Engineer: The target is the ABC transporter ATP-binding protein from Peptostreptococcus anaerobius.

Target sequence: MDYILQTTNLEKVYGKQKAAENINLSIKKGDIYGLIGKNGAGKTTILRMLANLAEPSSGEILFYGKRRKEAMHLNTNIGALIEEPGIFPNLSAWDNLHLKAIAQGVTRKGHENELLHLVGLENVGKKKTKGFSLGMRQRLGIALAMVGNPDLVLLDEPINGLDPQGIVEIRELILKLNREKISHL

Starting binder: MITIRQFPNQDPEEITKEELFALIEELAKEGRAEMEIVSGDPENGKVELDIKKGNKTLRVIID

Co-folded model of the target and the binder:
Amino acid sequence: MDYILQTTNLEKVYGKQKAAENINLSIKKGDIYGLIGKNGAGKTTILRMLANLAEPSSGEILFYGKRRKEAMHLNTNIGALIEEPGIFPNLSAWDNLHLKAIAQGVTRKGHENELLHLVGLENVGKKKTKGFSLGMRQRLGIALAMVGNPDLVLLDEPINGLDPQGIVEIRELILKLNREKISHL
Amino acid sequence: MITIRQFPNQDPEEITKEELFALIEELAKEGRAEMEIVSGDPENGKVELDIKKGNKTLRVIID
Repeated sequence: MDYILQTTNLEKVYGKQKAAENINLSIKKGDIYGLIGKNGAGKTTILRMLANLAEPSSGEILFYGKRRKEAMHLNTNIGALIEEPGIFPNLSAWDNLHLKAIAQGVTRKGHENELLHLVGLENVGKKKTKGFSLGMRQRLGIALAMVGNPDLVLLDEPINGLDPQGIVEIRELILKLNREKISHL
Repeated sequence: MITIRQFPNQDPEEITKEELFALIEELAKEGRAEMEIVSGDPENGKVELDIKKGNKTLRVIID
């Protein structure tokens, strides 16, 4: 079975409002899937359910063909950049990555520098992220989502708010990440 | 400035960044610790988080 993520009739309801409904996804390892749609299409709600940040009202989510409870021992770690990145503005980019890496038990040396290089932030040094542009913060958010070499990375509108040049750069970064396979970070 | 408080029994103390990283690494030594942002003030850069492992909680303020 080549699917890393599948959903069956996934739905989230808040009161009387169906924030997401009838969601049926099948994602293979190494694929890029875009959730494209108009505002109010429930993209963020879907991503929150996939990242275990919101519980479905109905339907199922399968990781490698198994429910999350049954798949916890199968390393179903999911990286996510949903809404705004969780960046500590008074820390450098490396410090932000390191804090997340050590909390996750990542002991491999150089993981942080590899991620910085991957997202094009290798030359920011000890600069505090408080001074980063929106594009730099988005790049760091993508790097944070990749800590621990997750099998699946979820990106919520990673180009939102960027100027045309920034949009091109982030799109090219996403394509680069897909060609290099997430598992090799 | 980084200030920590280990629940339930310690008064807050100021530590270095390197000391914070060492504490987190020890807490996560035998498996993942969970990080939860308790509060943040993006304009001032101050973020407060809990780092949890089992029944231990480390409250950290990064300012």

Analyst: All structures and binding outcomes here are computed, not measured.

Engineer: Binder K17, in the first helix, forms a salt bridge with target D95. In the model, does K17->N tighten or loosen the complex?

Analyst: It loosens the modelled complex greatly, leaving no reliable pose. Short, neutral asparagine probably removes a charge pair that this starting binder depends on.

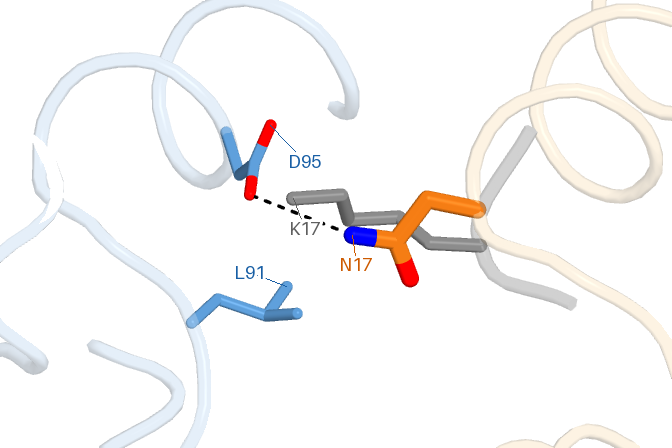
K17->N is shown near target L91 and D95, with the old side chain gray, the new one orange and target residues blue. In every panel, a dashed line is a polar contact in that particular model; the text counts only contacts that most of the models share.

Engineer: Binder helix residue F21 lies against target D95, H98, L99 and I102, while the backbone of loop residue G45 hydrogen-bonds to target N90. Is it true that F21->T + G45->A binds about as well as the parent sequence?

Analyst: False; predicted binding is worse, and placement uncertain. Threonine may cover too little of the target helix, though neither mutation is isolated.

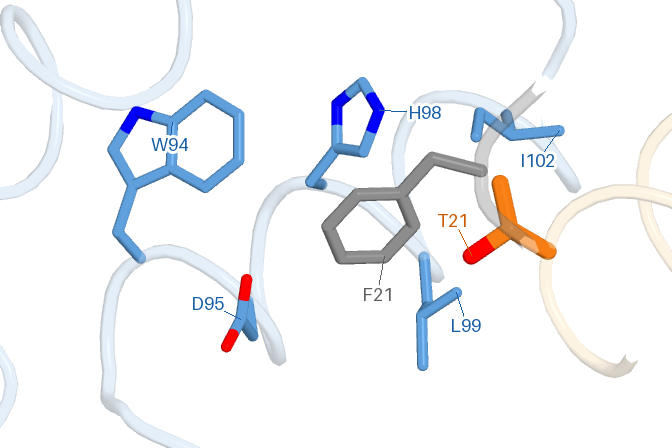
F21->T is shown with target H98, L99 and I102.

Engineer: Does K17->I + F21->I, replacing both helix residues that touch target D95, gain affinity?

Analyst: No, predicted affinity falls, with no dependable pose. Losing the charge, the aromatic ring or both could be responsible.

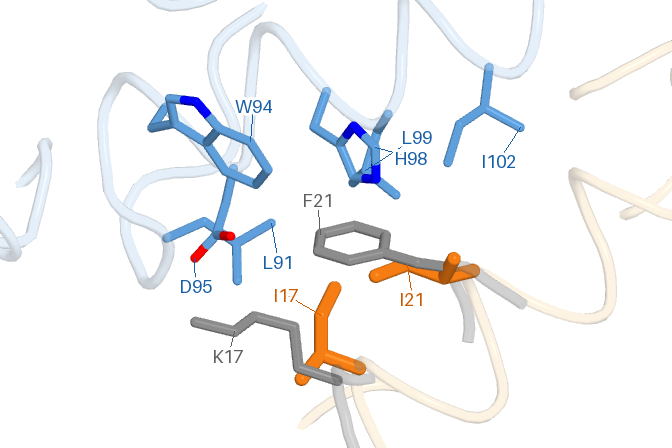
K17->I + F21->I is shown with target D95, H98, L99 and I102.

Engineer: Does K17->H, at the salt bridge to target D95, tighten or loosen the complex?

Analyst: The modelled complex loosens sharply and has no clear arrangement. Histidine, shorter and mostly uncharged, probably cannot keep the bridge.

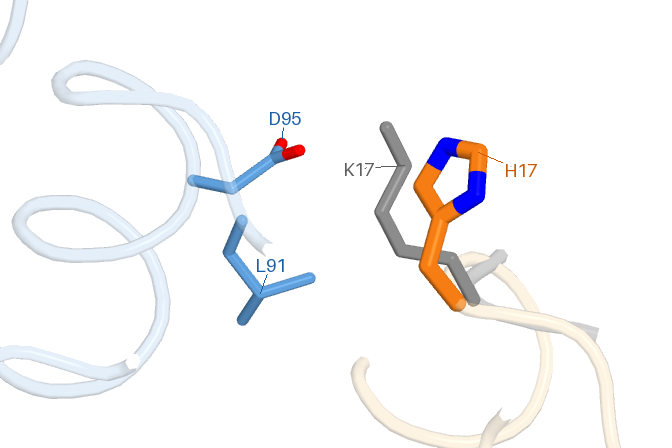
K17->H is shown with target L91 and D95.

Engineer: Binder helix residue A28 touches target A103, and G45 bonds to target N90. A28->E + G45->A matches the parent sequence: true or false?

Analyst: False; predicted binding is far worse. No trustworthy pose emerges. Glutamate may crowd a snug site, or the loop may suffer from alanine.

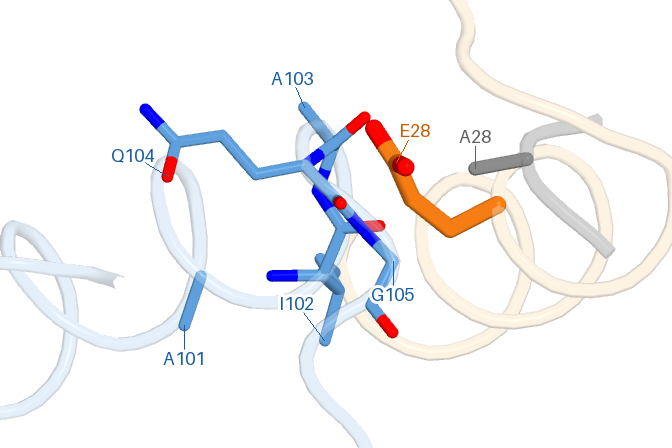
A28->E is overlaid on the parent pose near target I102, A103 and Q104.

Engineer: Binder loop residue A33 shares a backbone hydrogen bond with target A103. Does K17->Q + A33->W, which also replaces the partner of target D95, improve affinity?

Analyst: No, computed affinity drops steeply, and the binder's position is unresolved. Lost charge and added bulk are both plausible causes.

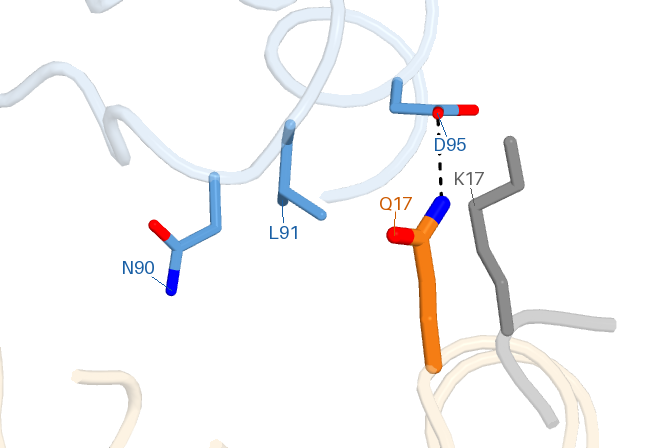
K17->Q is shown with target N90, L91 and D95.

Engineer: Binder G40, in the second strand, has no consistent target contact. Does G40->Y tighten or loosen the complex?

Analyst: It tightens the modelled complex, and this mutant becomes the parent sequence. Tyrosine rests against target E84 and G86 and hydrogen-bonds to the I87 backbone, probably adding an anchor on that loop. Binder D63 gains a backbone hydrogen bond to target N90, while binder M35 leaves target F88.

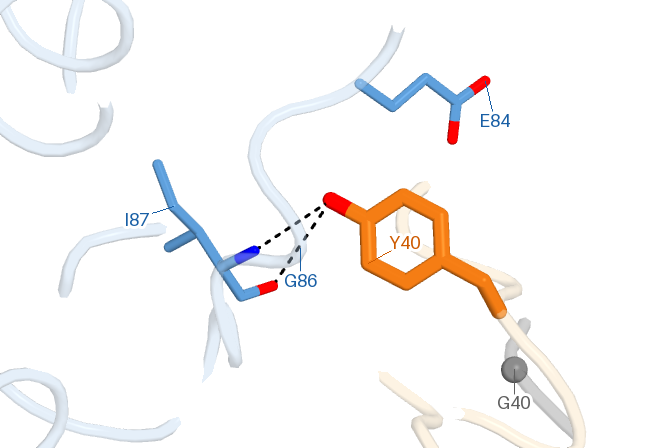
G40->Y is shown with target E84, G86 and I87.

Engineer: Binder A28 meets target A103, and third-strand V47 meets target F88. Is it true that A28->Q + V47->A leaves binding about equal?

Analyst: False; predicted binding is much weaker, without a credible pose. Glutamine may be too large, alanine too small, or both.

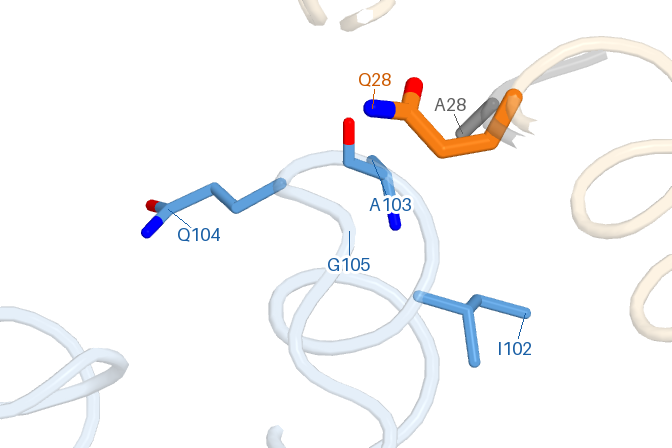
A28->Q is shown with target I102, A103 and Q104.

Engineer: Binder helix residue L20 only grazes target L99. Does L20->I gain affinity?

Analyst: No, it reduces predicted affinity. Isoleucine makes no lasting target contact, but so small a contact change hardly explains the loss.

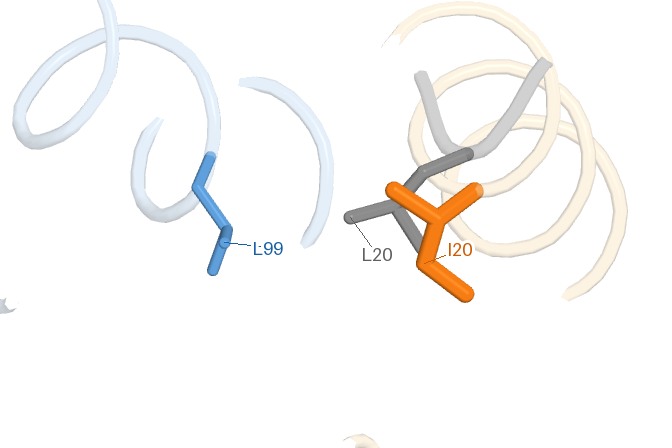
L20->I is shown with target L99.

Engineer: Binder G45 bonds to target N90 in the starting design, and fourth-strand I62 touches target F88 and L91. Does G45->S + I62->D tighten or loosen the complex?

Analyst: The modelled complex tightens, and both mutations enter the parent sequence. Serine only brushes target P89 and K130. Aspartate contacts target F88, P89 and N90, hydrogen-bonding to N90's backbone and side chain. Binder E25, I37 and V47 gain contacts with target I102, E84 and P89, respectively. The polar pairing plausibly helps, but neither mutation is isolated.

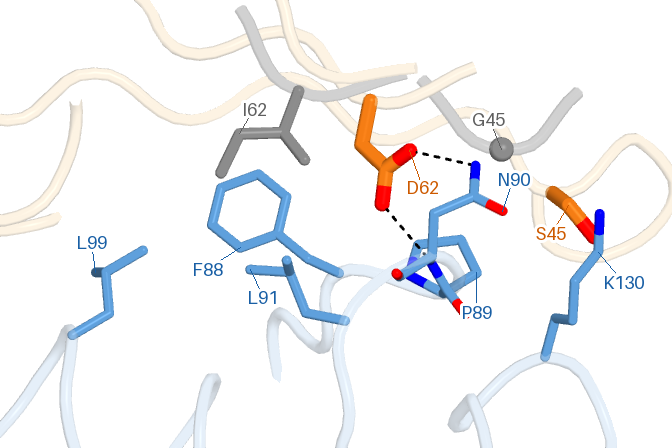
G45->S + I62->D is shown with target F88, P89, N90 and K130.

Engineer: D62->E lengthens that partner of target N90. The mutant and parent sequence bind about equally: true or false?

Analyst: True, as predicted, so D62 stays. Glutamate keeps the same contacts and hydrogen bonds, suggesting that the carboxylate matters more than its reach.

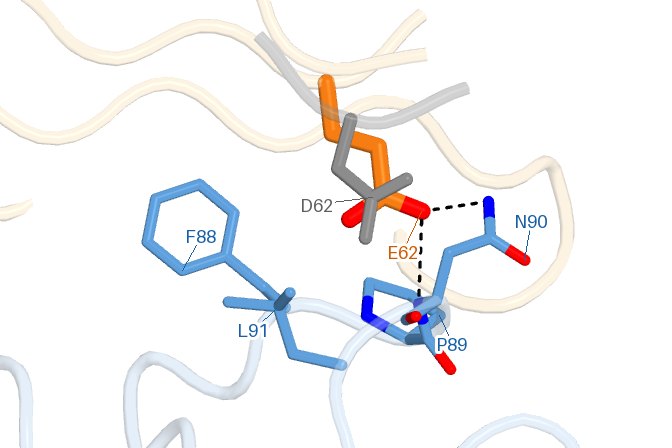
D62->E is shown with target F88, P89 and N90.

Engineer: Binder K17 now touches target L91 besides pairing with D95. Does K17->I raise affinity?

Analyst: No, predicted affinity is about unchanged, and K17 stays. Isoleucine retains target L91 but loses the salt bridge. The contacts gained elsewhere may make that bridge dispensable, or nonpolar packing may compensate.

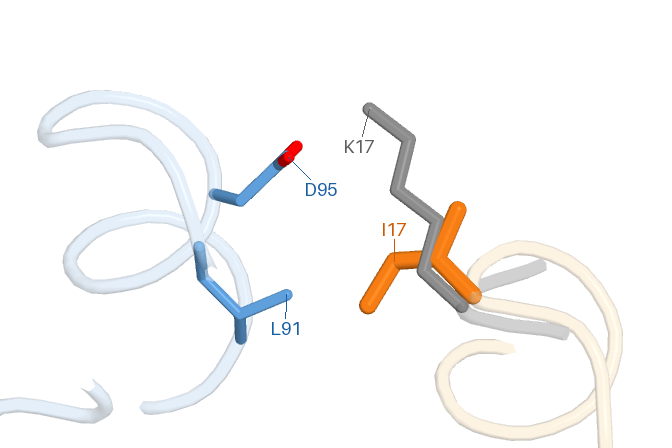
K17->I is shown with target L91 and D95.

Engineer: Binder F21 covers the target helix around L99, and D62 bonds to target N90. Does F21->I + D62->L tighten or loosen the complex?

Analyst: It loosens the modelled complex greatly. I21 keeps only target I102, and L62 only target F88. Binder M35 loses target L99, and binder V47 and V60 lose target F88. Reduced packing and missing hydrogen bonds could both contribute.

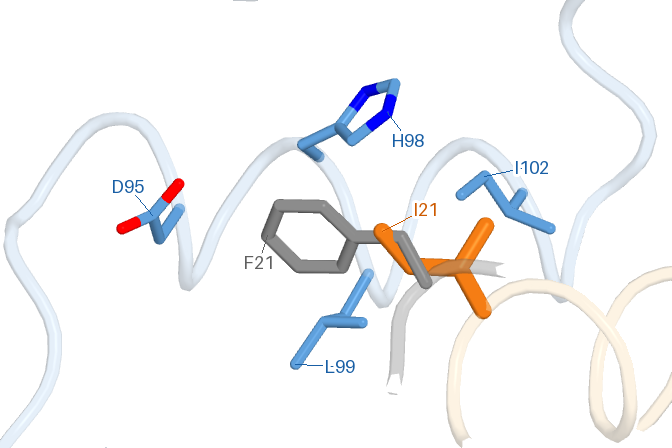
F21->I is shown with target D95, H98, L99 and I102.

Engineer: D62->W alone, replacing the partner of target N90, leaves binding about equal. True or false?

Analyst: False; predicted binding is far worse. Tryptophan reaches target F88, L91 and L99, but the N90 bonds vanish. Binder E25 also loses target I102, and binder V60 loses target F88. Nonpolar bulk apparently cannot replace the polar pairing.

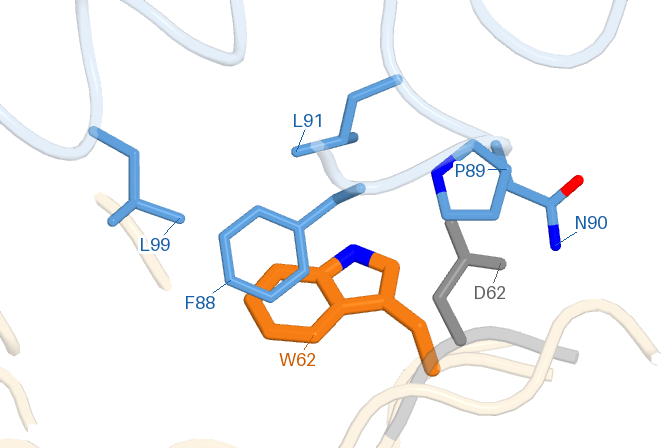
D62->W is shown with target F88, N90, L91 and L99.

Engineer: Binder I2, in the first strand, touches target L91, while K17 meets target L91 and D95. Does I2->L + K17->R gain affinity?

Analyst: No, computed affinity is about the same, so neither is kept. Leucine only skims target L91, while arginine preserves lysine's contacts and salt bridge, probably making this a conservative exchange.

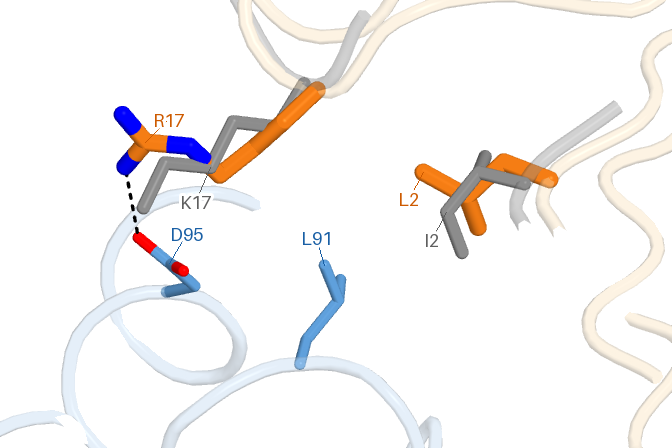
I2->L + K17->R is shown with target L91 and D95.

Engineer: Binder L49, in the third strand, contacts target F88, and terminal D63 now only grazes target N90. Does L49->M + D63->N tighten or loosen the complex?

Analyst: It tightens the modelled complex, giving a new parent sequence. Methionine spans target G86, I87 and F88, while asparagine still grazes N90. Flexible methionine may fit the loop better, though removing a negative charge could also help.

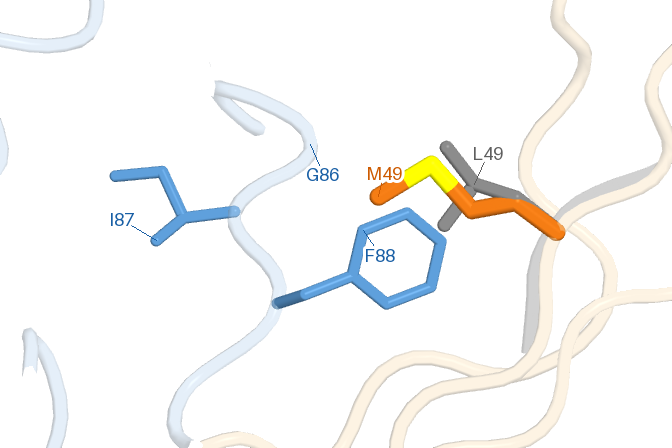
L49->M is shown with target G86, I87 and F88.

Engineer: Binder I37, in the second strand, rests on target E84 and G86. Is it true that I37->V binds about equally?

Analyst: True in the prediction, so I37 stays. Valine scarcely reaches target G86, and binder Y40 loses target G86 and the I87 hydrogen bond. Binder K17, L20 and S45 gain packing against target L91, L99 and P89, respectively, perhaps offsetting those losses.

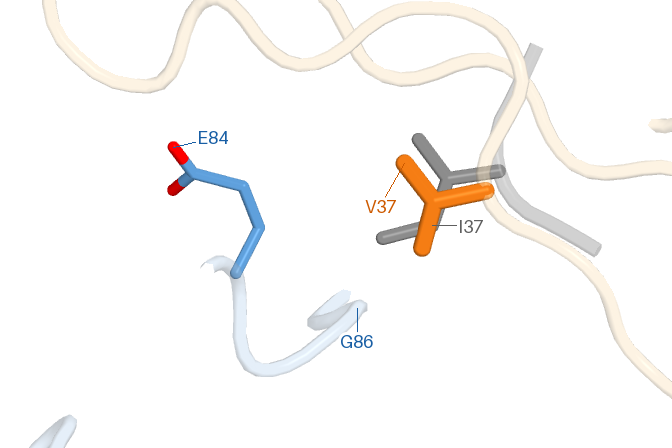
I37->V is shown with target E84 and G86.

Engineer: Which design is best overall?

Analyst: The mutant carrying G40->Y + G45->S + L49->M + I62->D + D63->N is predicted to bind far better than the start, with a confidently modelled interface.

Final binder: MITIRQFPNQDPEEITKEELFALIEELAKEGRAEMEIVSYDPENSKVEMDIKKGNKTLRVIDN

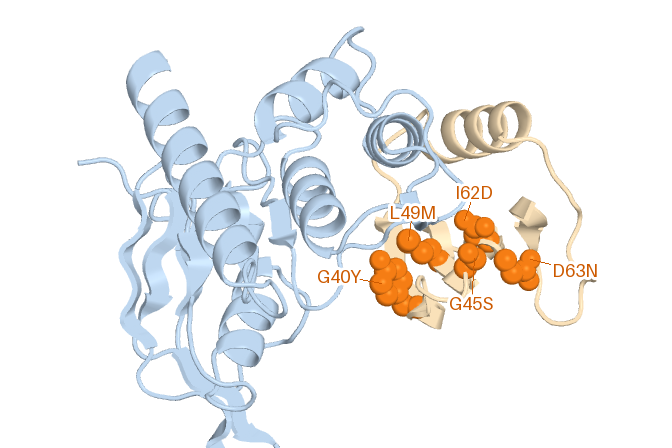
The whole final complex shows the target in pale blue and the binder in pale orange, with mutated side chains as orange spheres.

Engineer: What does this target want from a binder?

Analyst: The predictions favor covering both its D95 to Q104 helix and its E84 to L91 loop. Against the helix, they favor binder F21's aromatic ring, nonpolar I24 and M35, small A28 and the A33 backbone bond, judging from contacts and combined mutations. A positive residue at binder position 17 suits target D95, although isoleucine is tolerated in an improved design.

Against the loop, they favor tyrosine at binder position 40, nonpolar V47, M49 and V60 around target F88, and aspartate or glutamate at binder position 62 for target N90. They disfavor tryptophan at 62, isoleucine at 20 and, in the starting binder, asparagine or histidine at 17. Shrinking binder F21 or V47 and enlarging A28 also look risky, though those changes appear only in pairs.